Mutating a minibinder against endolysin

Target, endolysin: MGKWLDHALALAREYEGLHRVGKDGMIYPYHDPVGFPTQAWGRLLSREKWEALSKYPPITRAEADEWLMQDLAKHARAVWRLCPVEMTPGMFAALVDFSFNVGPGNLETSTLRRRVLAGDRQGAGDQFPRWVYAQSVKLPGLVRRRAAERELFLAD

Starting binder: DDSKDFIKPPEVEVKNGEASPEYLKKVLEFFKALFGDHFERMLKIFGLGNSSDSTIAKFFLNWMLY

A model of the two together, with the target as the first chain:
């Protein structure tokens, strides 16, 4: 049971990275590639593109790690609300990381979700590779992340 | 293979806005299993570090229900 959280933490840490670590060891906010204010392990601070970052204070590494745990728990709640079916820990962790990265709204409307609800595990797994674009650009990091999610989702 | 355990939350058993002590225990055991070794850390993150089992269970019941 707790194995899903270990898996989700591993995926998120691998593919989000910890950015803007200052010389003081503090974690500073930044704009992601599309302009959204972001901090620590990929926490979205706001949906206002290119917003000035001065209102977002730096945080400690311990706070950053706590934020990741909170964010994954939030997305676990979202996944089970959207996919109220029995799942393996690997299926659950993959969907949690997917929701964390692309947003629960995208999961909600996805063919991936529809196939999970239908019990089509293989068909749902085959949907992950479709989610590799940002601003119409295919990103190698997203390709790798979706492949890792799919592998975990389909593992027994 | 222990990895074949399925994740399925307990079915909601609430009458007139109240959950029985037995149902609350099921909820608590589910979330203890869900978070595994991270359970105590998650309690601290949610501000529940010194809370009773009943309070913790009610928090997670609300968490499940929205």
């Amino acid at each position: 049971m707790g194995k899903w959280l270990d898996h989700a933490l591993a995926l998120a840490r691998e593919y989000e990275g910890l950015h803007r670590v200052g010389k003081d060891g503090m974690i500073y906010p930044y704009h992601d590639p599309v302009g959204f204010p972001t901090q620590a392990w990929g926490r979205l601070l706001s949906r206002e593109k290119w917003e000035a970052l001065s209102k977002y204070p730096p945080i400690t590494r311990a706070e950053a790690d706590e934020w990741l745990m909170q964010d994954l728990a939030k997305h676990a709640r979202a996944v089970w609300r959207l996919c109220p079916v029995e799942m393996t820990p690997g299926m659950f962790a993959a969907l949690v990381d997917f929701s964390f990265n692309v947003g629960p709204g995208n999961l909600e409307t996805s063919t991936l979700r529809r196939r999970v609800l239908a019990g089509d595990r293989q068909g749902a797994g085959d949907q992950f590779p479709r989610w590799v674009y940002a601003q119409s650009v295919k990103l190698p990091g997203l390709v790798r992340r979706r492949a890792a999610e799919r592998e975990l989702f389909l593992a027994d | 293979d222990d990895s074949k355990d399925f994740i399925k939350p307990p079915e909601v058993e609430v009458k007139n806005g109240e959950a029985s002590p037995e149902y609350l225990k099921k909820v608590l055991e589910f979330f203890k299993a869900l978070f595994g070794d991270h359970f105590e850390r998650m309690l601290k993150i949610f501000g529940l570090g010194n809370s009773s089992d009943s309070t913790i269970a009610k928090f997670f019941l609300n968490w499940m229900l929205y």

All structures and binding effects here came from computational prediction, not laboratory measurement.

The first variant was D1F/R41T. The binder's loop residue Asp1 had no steady contact, while Arg41, in helix 2, lay against target Met69. The variant was predicted to bind about as tightly as the start, which remained the working design. Phe1 found no partner and Thr41 still met Met69, suggesting that this contact needed no positive charge.

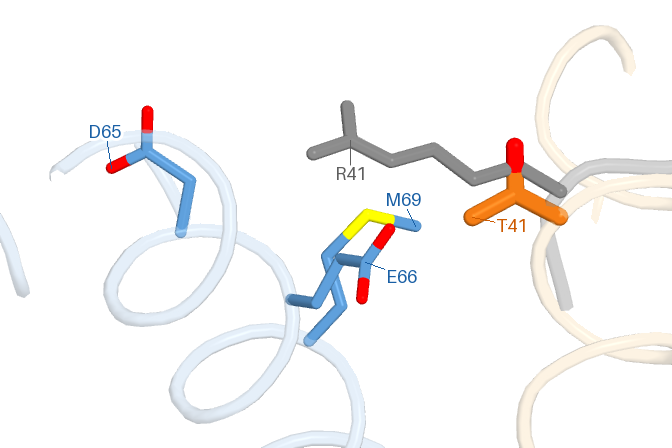
R41T near target Asp65, Glu66 and Met69, with the old side chain gray, the new one orange and target residues blue. In every panel, a dashed line is a polar contact in that particular model; the text counts only contacts that most of the models share.

L34F changed a helix 1 leucine that touched target Met1 and Trp4, with a backbone hydrogen bond to Trp4. For this binder, the mutation was predicted to help binding, and it entered the working design. Phe34 left Met1 but held Trp4 and reached target Trp80 and Phe92. Its broad ring probably filled this aromatic cluster better.

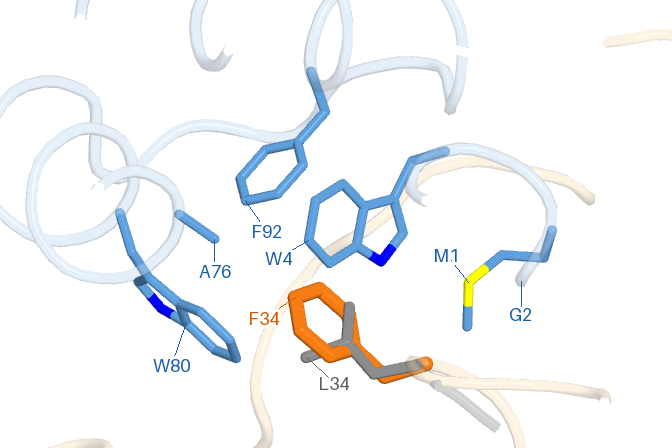
L34F with target Trp4, Trp80 and Phe92.

I45H replaced a helix 2 isoleucine resting on target Glu66, Met69 and Gln70. Computed binding went down, and Ile45 stayed. His45 touched only Gln70, and its new hydrogen bond there apparently did not repay the lost packing.

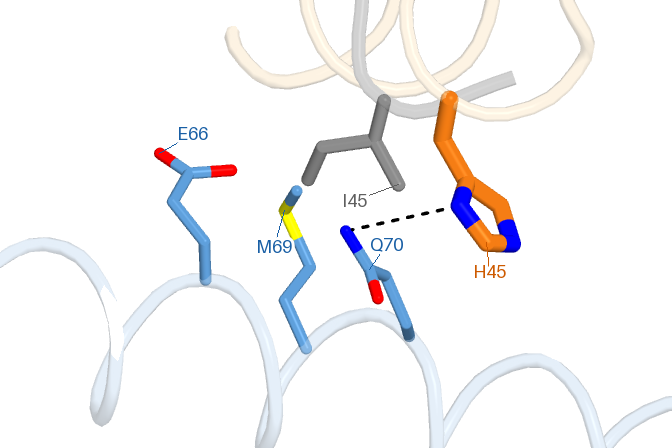
I45H with target Glu66, Met69 and Gln70.

I7F/F34M altered Phe34, in the aromatic cluster, and the binder's loop residue Ile7, which touched target Trp4, Pro89 and Phe92 and formed a backbone hydrogen bond with Met87. The pair was expected to make the binder less potent and was dropped. Phe7 lost Trp4, while Met34 kept the ring's partners. Either could have fitted less snugly.

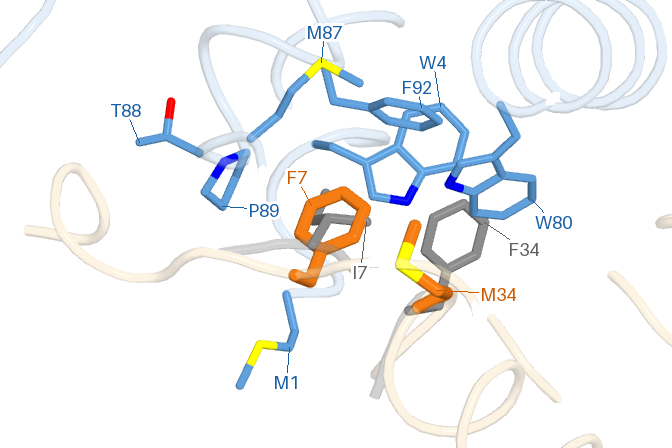
I7F/F34M with target Trp4, Trp80, Pro89 and Phe92.

In F6N/R41F, the binder gave up Phe6, which lay along the target's Glu86, Met87 and Thr88 loop, and Arg41, beside Met69. The variant was modelled to bind about as tightly as the working design and was not kept. Asn6 lost Thr88 but hydrogen-bonded to Glu86. Phe41 added target Glu66, which also gained a salt bridge with binder Lys44 but lost binder Ile45. These exchanges may have cancelled.

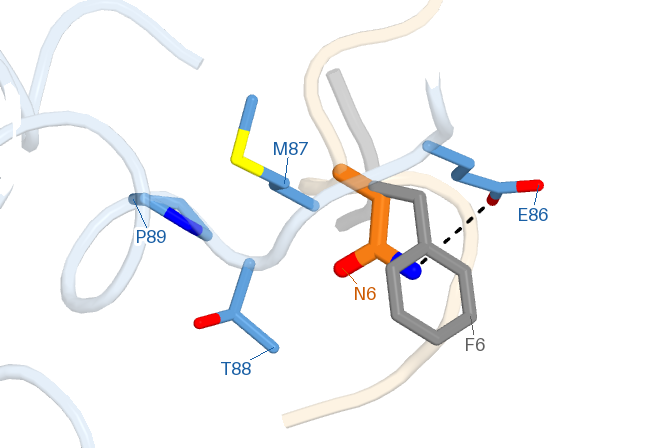
F6N with target Glu86, Met87 and Thr88.

P9V replaced a binder loop proline touching target Trp80. The mutation was roughly neutral for predicted binding and was left out. Val9 kept that contact, and binder Trp63 also reached Trp80. Either small nonpolar residue seemed adequate at position 9.

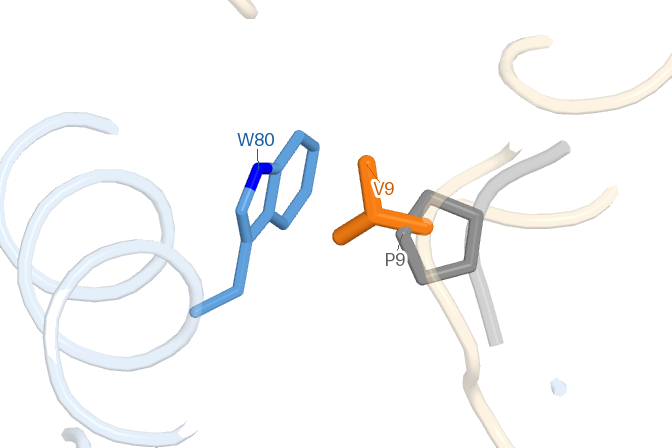
P9V beside target Trp80.

I7Y/F34M again changed the two binder residues that shared target Trp4 and Phe92. Predicted binding fell sharply, and the pair was dropped. Tyr7 kept isoleucine's partners and added a hydrogen bond to the target's Met1 backbone, while Met34 lost Trp80. The bulkier tyrosine may have crowded its neighbour, though neither mutation was isolated here.

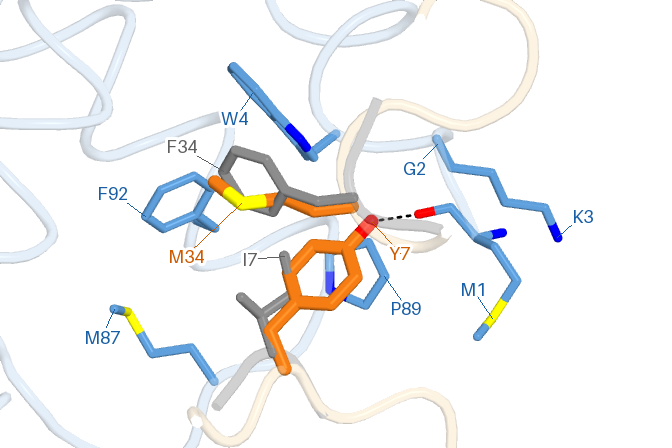
I7Y/F34M with target Met1, Trp4, Pro89 and Phe92.

D2W/F30Q changed the binder's Asp2, a loop residue without steady contacts, and Phe30, which met target Trp80 from helix 1. Expected potency stayed about level, and the working design stood. Neither new residue held a contact, and binder Ile7 lost target Trp4. Phe30's packing therefore seemed dispensable in this combination.

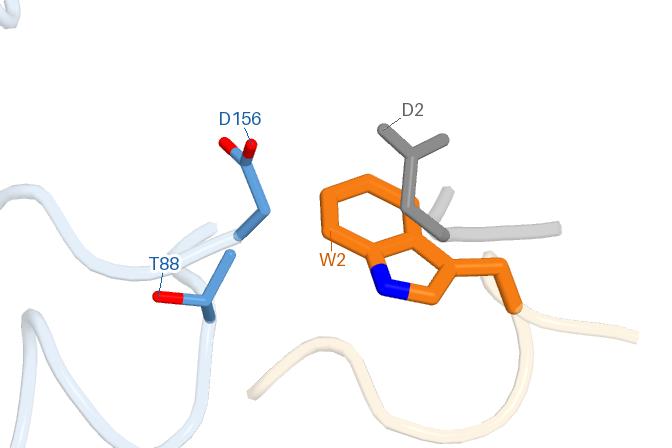
D2W with target Thr88 and Asp156.

F35Q/D37W replaced binder Phe35, on target Trp4 from helix 1, and Asp37, a loop residue with no lasting contact. The variant was predicted to bind far less tightly and was discarded. It gave no reliable bound structure, so contacts could not explain the drop. Losing nonpolar cover on Trp4 or straining the binder's loop were both possible.

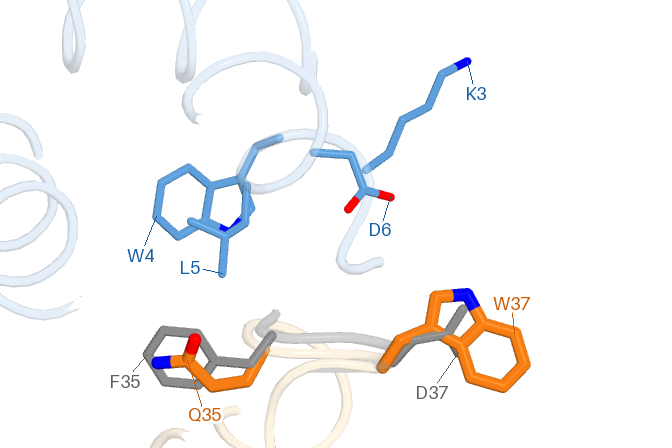
F35Q/D37W with target Lys3, Trp4, Leu5 and Asp6.

I7H/F31L changed binder Ile7, against target Trp4, Pro89 and Phe92, and helix 1 Phe31, against Trp80. Together they hindered modelled binding and were not kept. His7 lost all of isoleucine's contacts, making only a backbone hydrogen bond with Trp80, and Leu31 had no steady partner. A polar ring probably suited this greasy patch poorly, although Leu31 may have contributed.

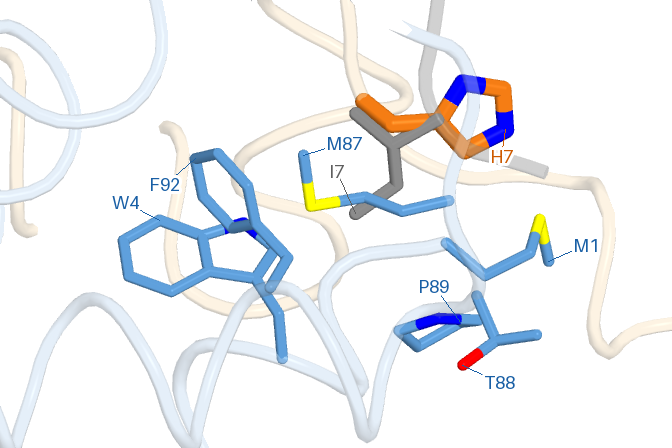
I7H with target Trp4, Met87, Pro89 and Phe92.

R41Y/M42R changed adjacent helix 2 residues that both leaned on target Met69. Computed binding dropped steeply, and the pair was discarded. No dependable binding arrangement emerged. Since threonine and phenylalanine had been tolerated at position 41, a charge forced into the nonpolar contact at 42 was the likelier, though unproven, cause.

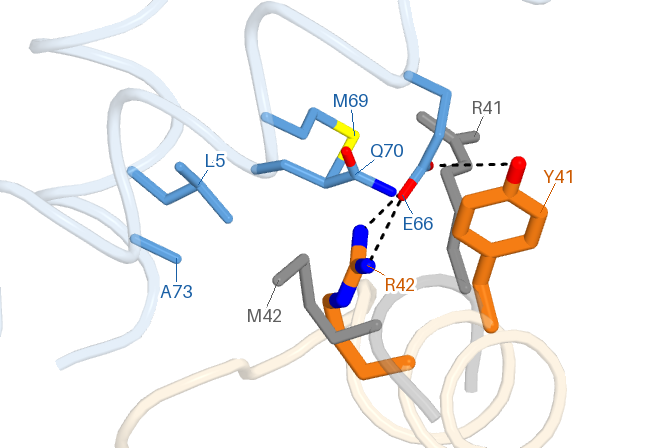
R41Y/M42R with target Leu5, Glu66, Met69 and Ala73.

F6Y/M42L altered binder Phe6, on the target's Glu86 to Thr88 loop, and Met42, on Met69. The binder was expected to remain about equally potent, and neither mutation was adopted. Both new residues kept their predecessors' partners, although binder Arg41 and Ile45 slipped off Met69. Similar side-chain chemistry probably preserved enough packing.

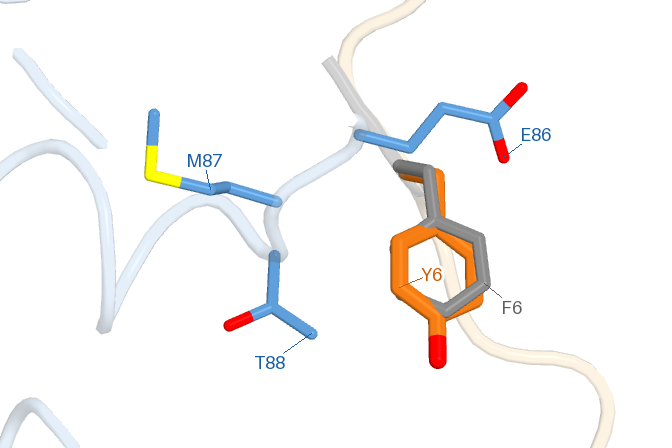
F6Y with target Glu86, Met87 and Thr88.

A33R/W63Q changed helix 1 Ala33, which only grazed target Met1 and Gly2, and helix 3 Trp63, which rested on target Ala73 and Arg77 with a backbone hydrogen bond to Arg77. The variant was predicted to bind far more tightly and became the working design. Arg33 lay against Met1 and made a backbone hydrogen bond with Gly2. Gln63 kept only the Arg77 bond, but binder Met64 gained target Ala73, and binder Ile7 and Leu65 gained Trp80. Arginine may have anchored the target's N-terminus, or removing tryptophan may have let helix 3 settle closer. Their contributions were not separated.

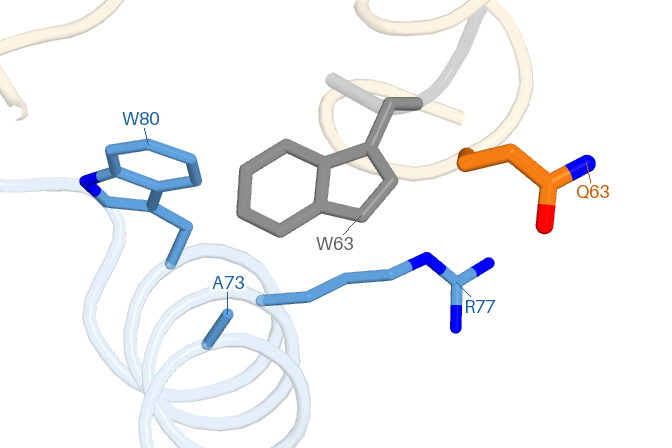
W63Q with target Ala73, Arg77 and Trp80.

F6S/M64L replaced binder Phe6, along target Glu86 to Thr88, and helix 3 Met64, against Ala73 and Trp80. The mutations greatly hindered predicted binding and were dropped. Ser6 touched only Glu86, with a hydrogen bond, Leu64 merely brushed the target, and binder Phe30 lost target Met1. Serine may have been too small, or branched leucine may have lacked methionine's reach.

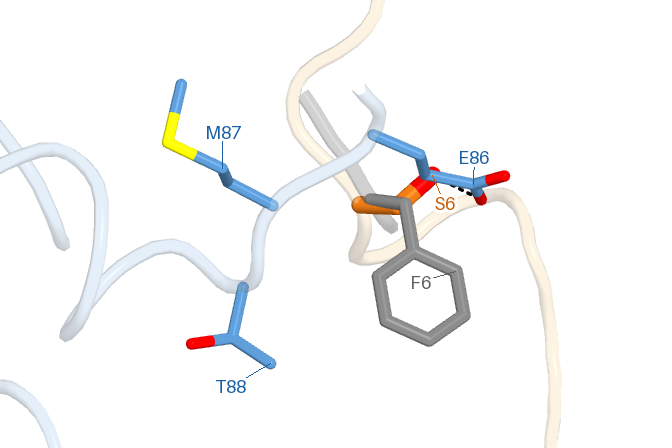
F6S with target Glu86, Met87 and Thr88.

R33K/F34L changed binder Arg33, at target Met1 and Gly2, and Phe34, which now touched Met1, Trp4, Trp80 and Phe92. Computed binding was down by a wide margin, and the working design stood. Lys33 kept arginine's contacts, whereas Leu34 lost Met1 and Phe92, and binder Phe30 also lost Met1. This pointed to the missing ring, consistent with L34F, without clearing lysine.

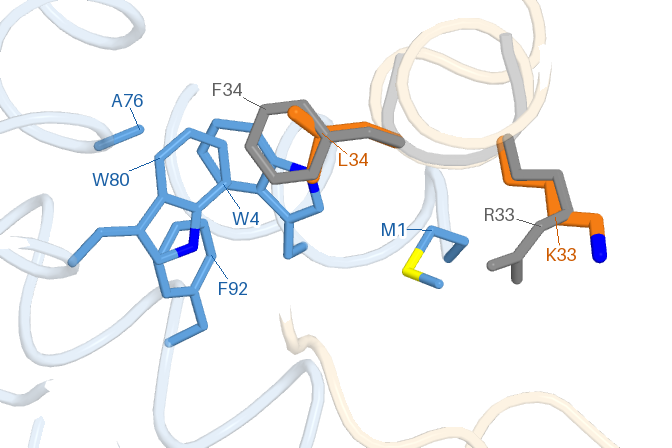
R33K/F34L with target Met1, Trp4, Trp80 and Phe92.

F34M alone replaced the binder ring lying among target Met1, Trp4, Trp80 and Phe92. It was expected to render the binder far less potent and was not kept. Met34 lost only Met1, and binder Tyr66 gained a backbone hydrogen bond with target Arg81. Contacts alone hardly explained so large a drop. A rigid, flat ring probably fitted better than a flexible chain, so Met34 may also have hurt the earlier Ile7 variants.

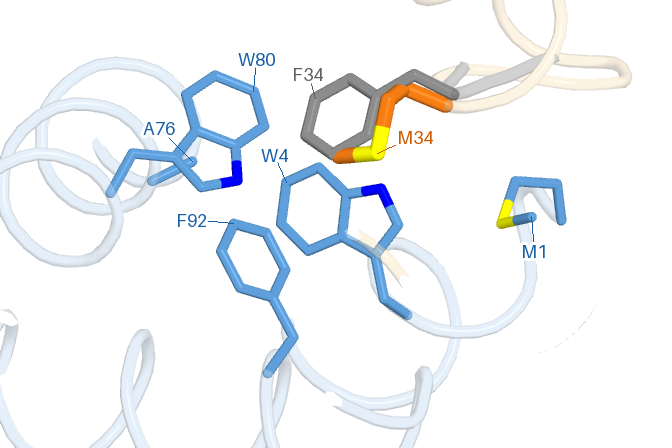
F34M with target Met1, Trp4, Trp80 and Phe92.

The best design carried A33R/L34F/W63Q and was predicted to bind far better than the start, with a confidently modelled interface.

Final binder: DDSKDFIKPPEVEVKNGEASPEYLKKVLEFFKRFFGDHFERMLKIFGLGNSSDSTIAKFFLNQMLY

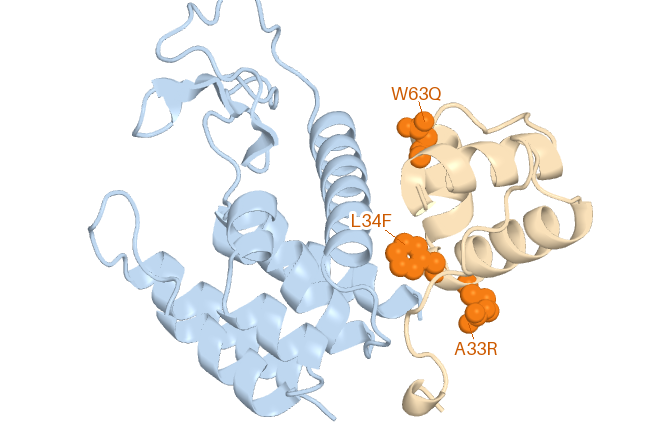
The final complex, with the target pale blue, the binder pale orange and side chains differing from the start as orange spheres.

The predictions favored nonpolar packing on target Trp4, Trp80 and Phe92, most clearly through binder phenylalanine at 34 rather than leucine or methionine. They favored Arg33, at the target's N-terminus, together with Gln63, beside target Arg77. On the binder's helix 2, they preferred isoleucine to histidine at 45 and accepted methionine or leucine at 42, against target Met69.

Paired mutations gave less certain support for keeping binder Ile7, Phe35 and Met64, and for avoiding rings at 7, serine at 6 and arginine at 42. Binder positions 1, 2, 9, 30 and 41 appeared permissive. Trading nonpolar packing for a side-chain hydrogen bond never improved predicted binding.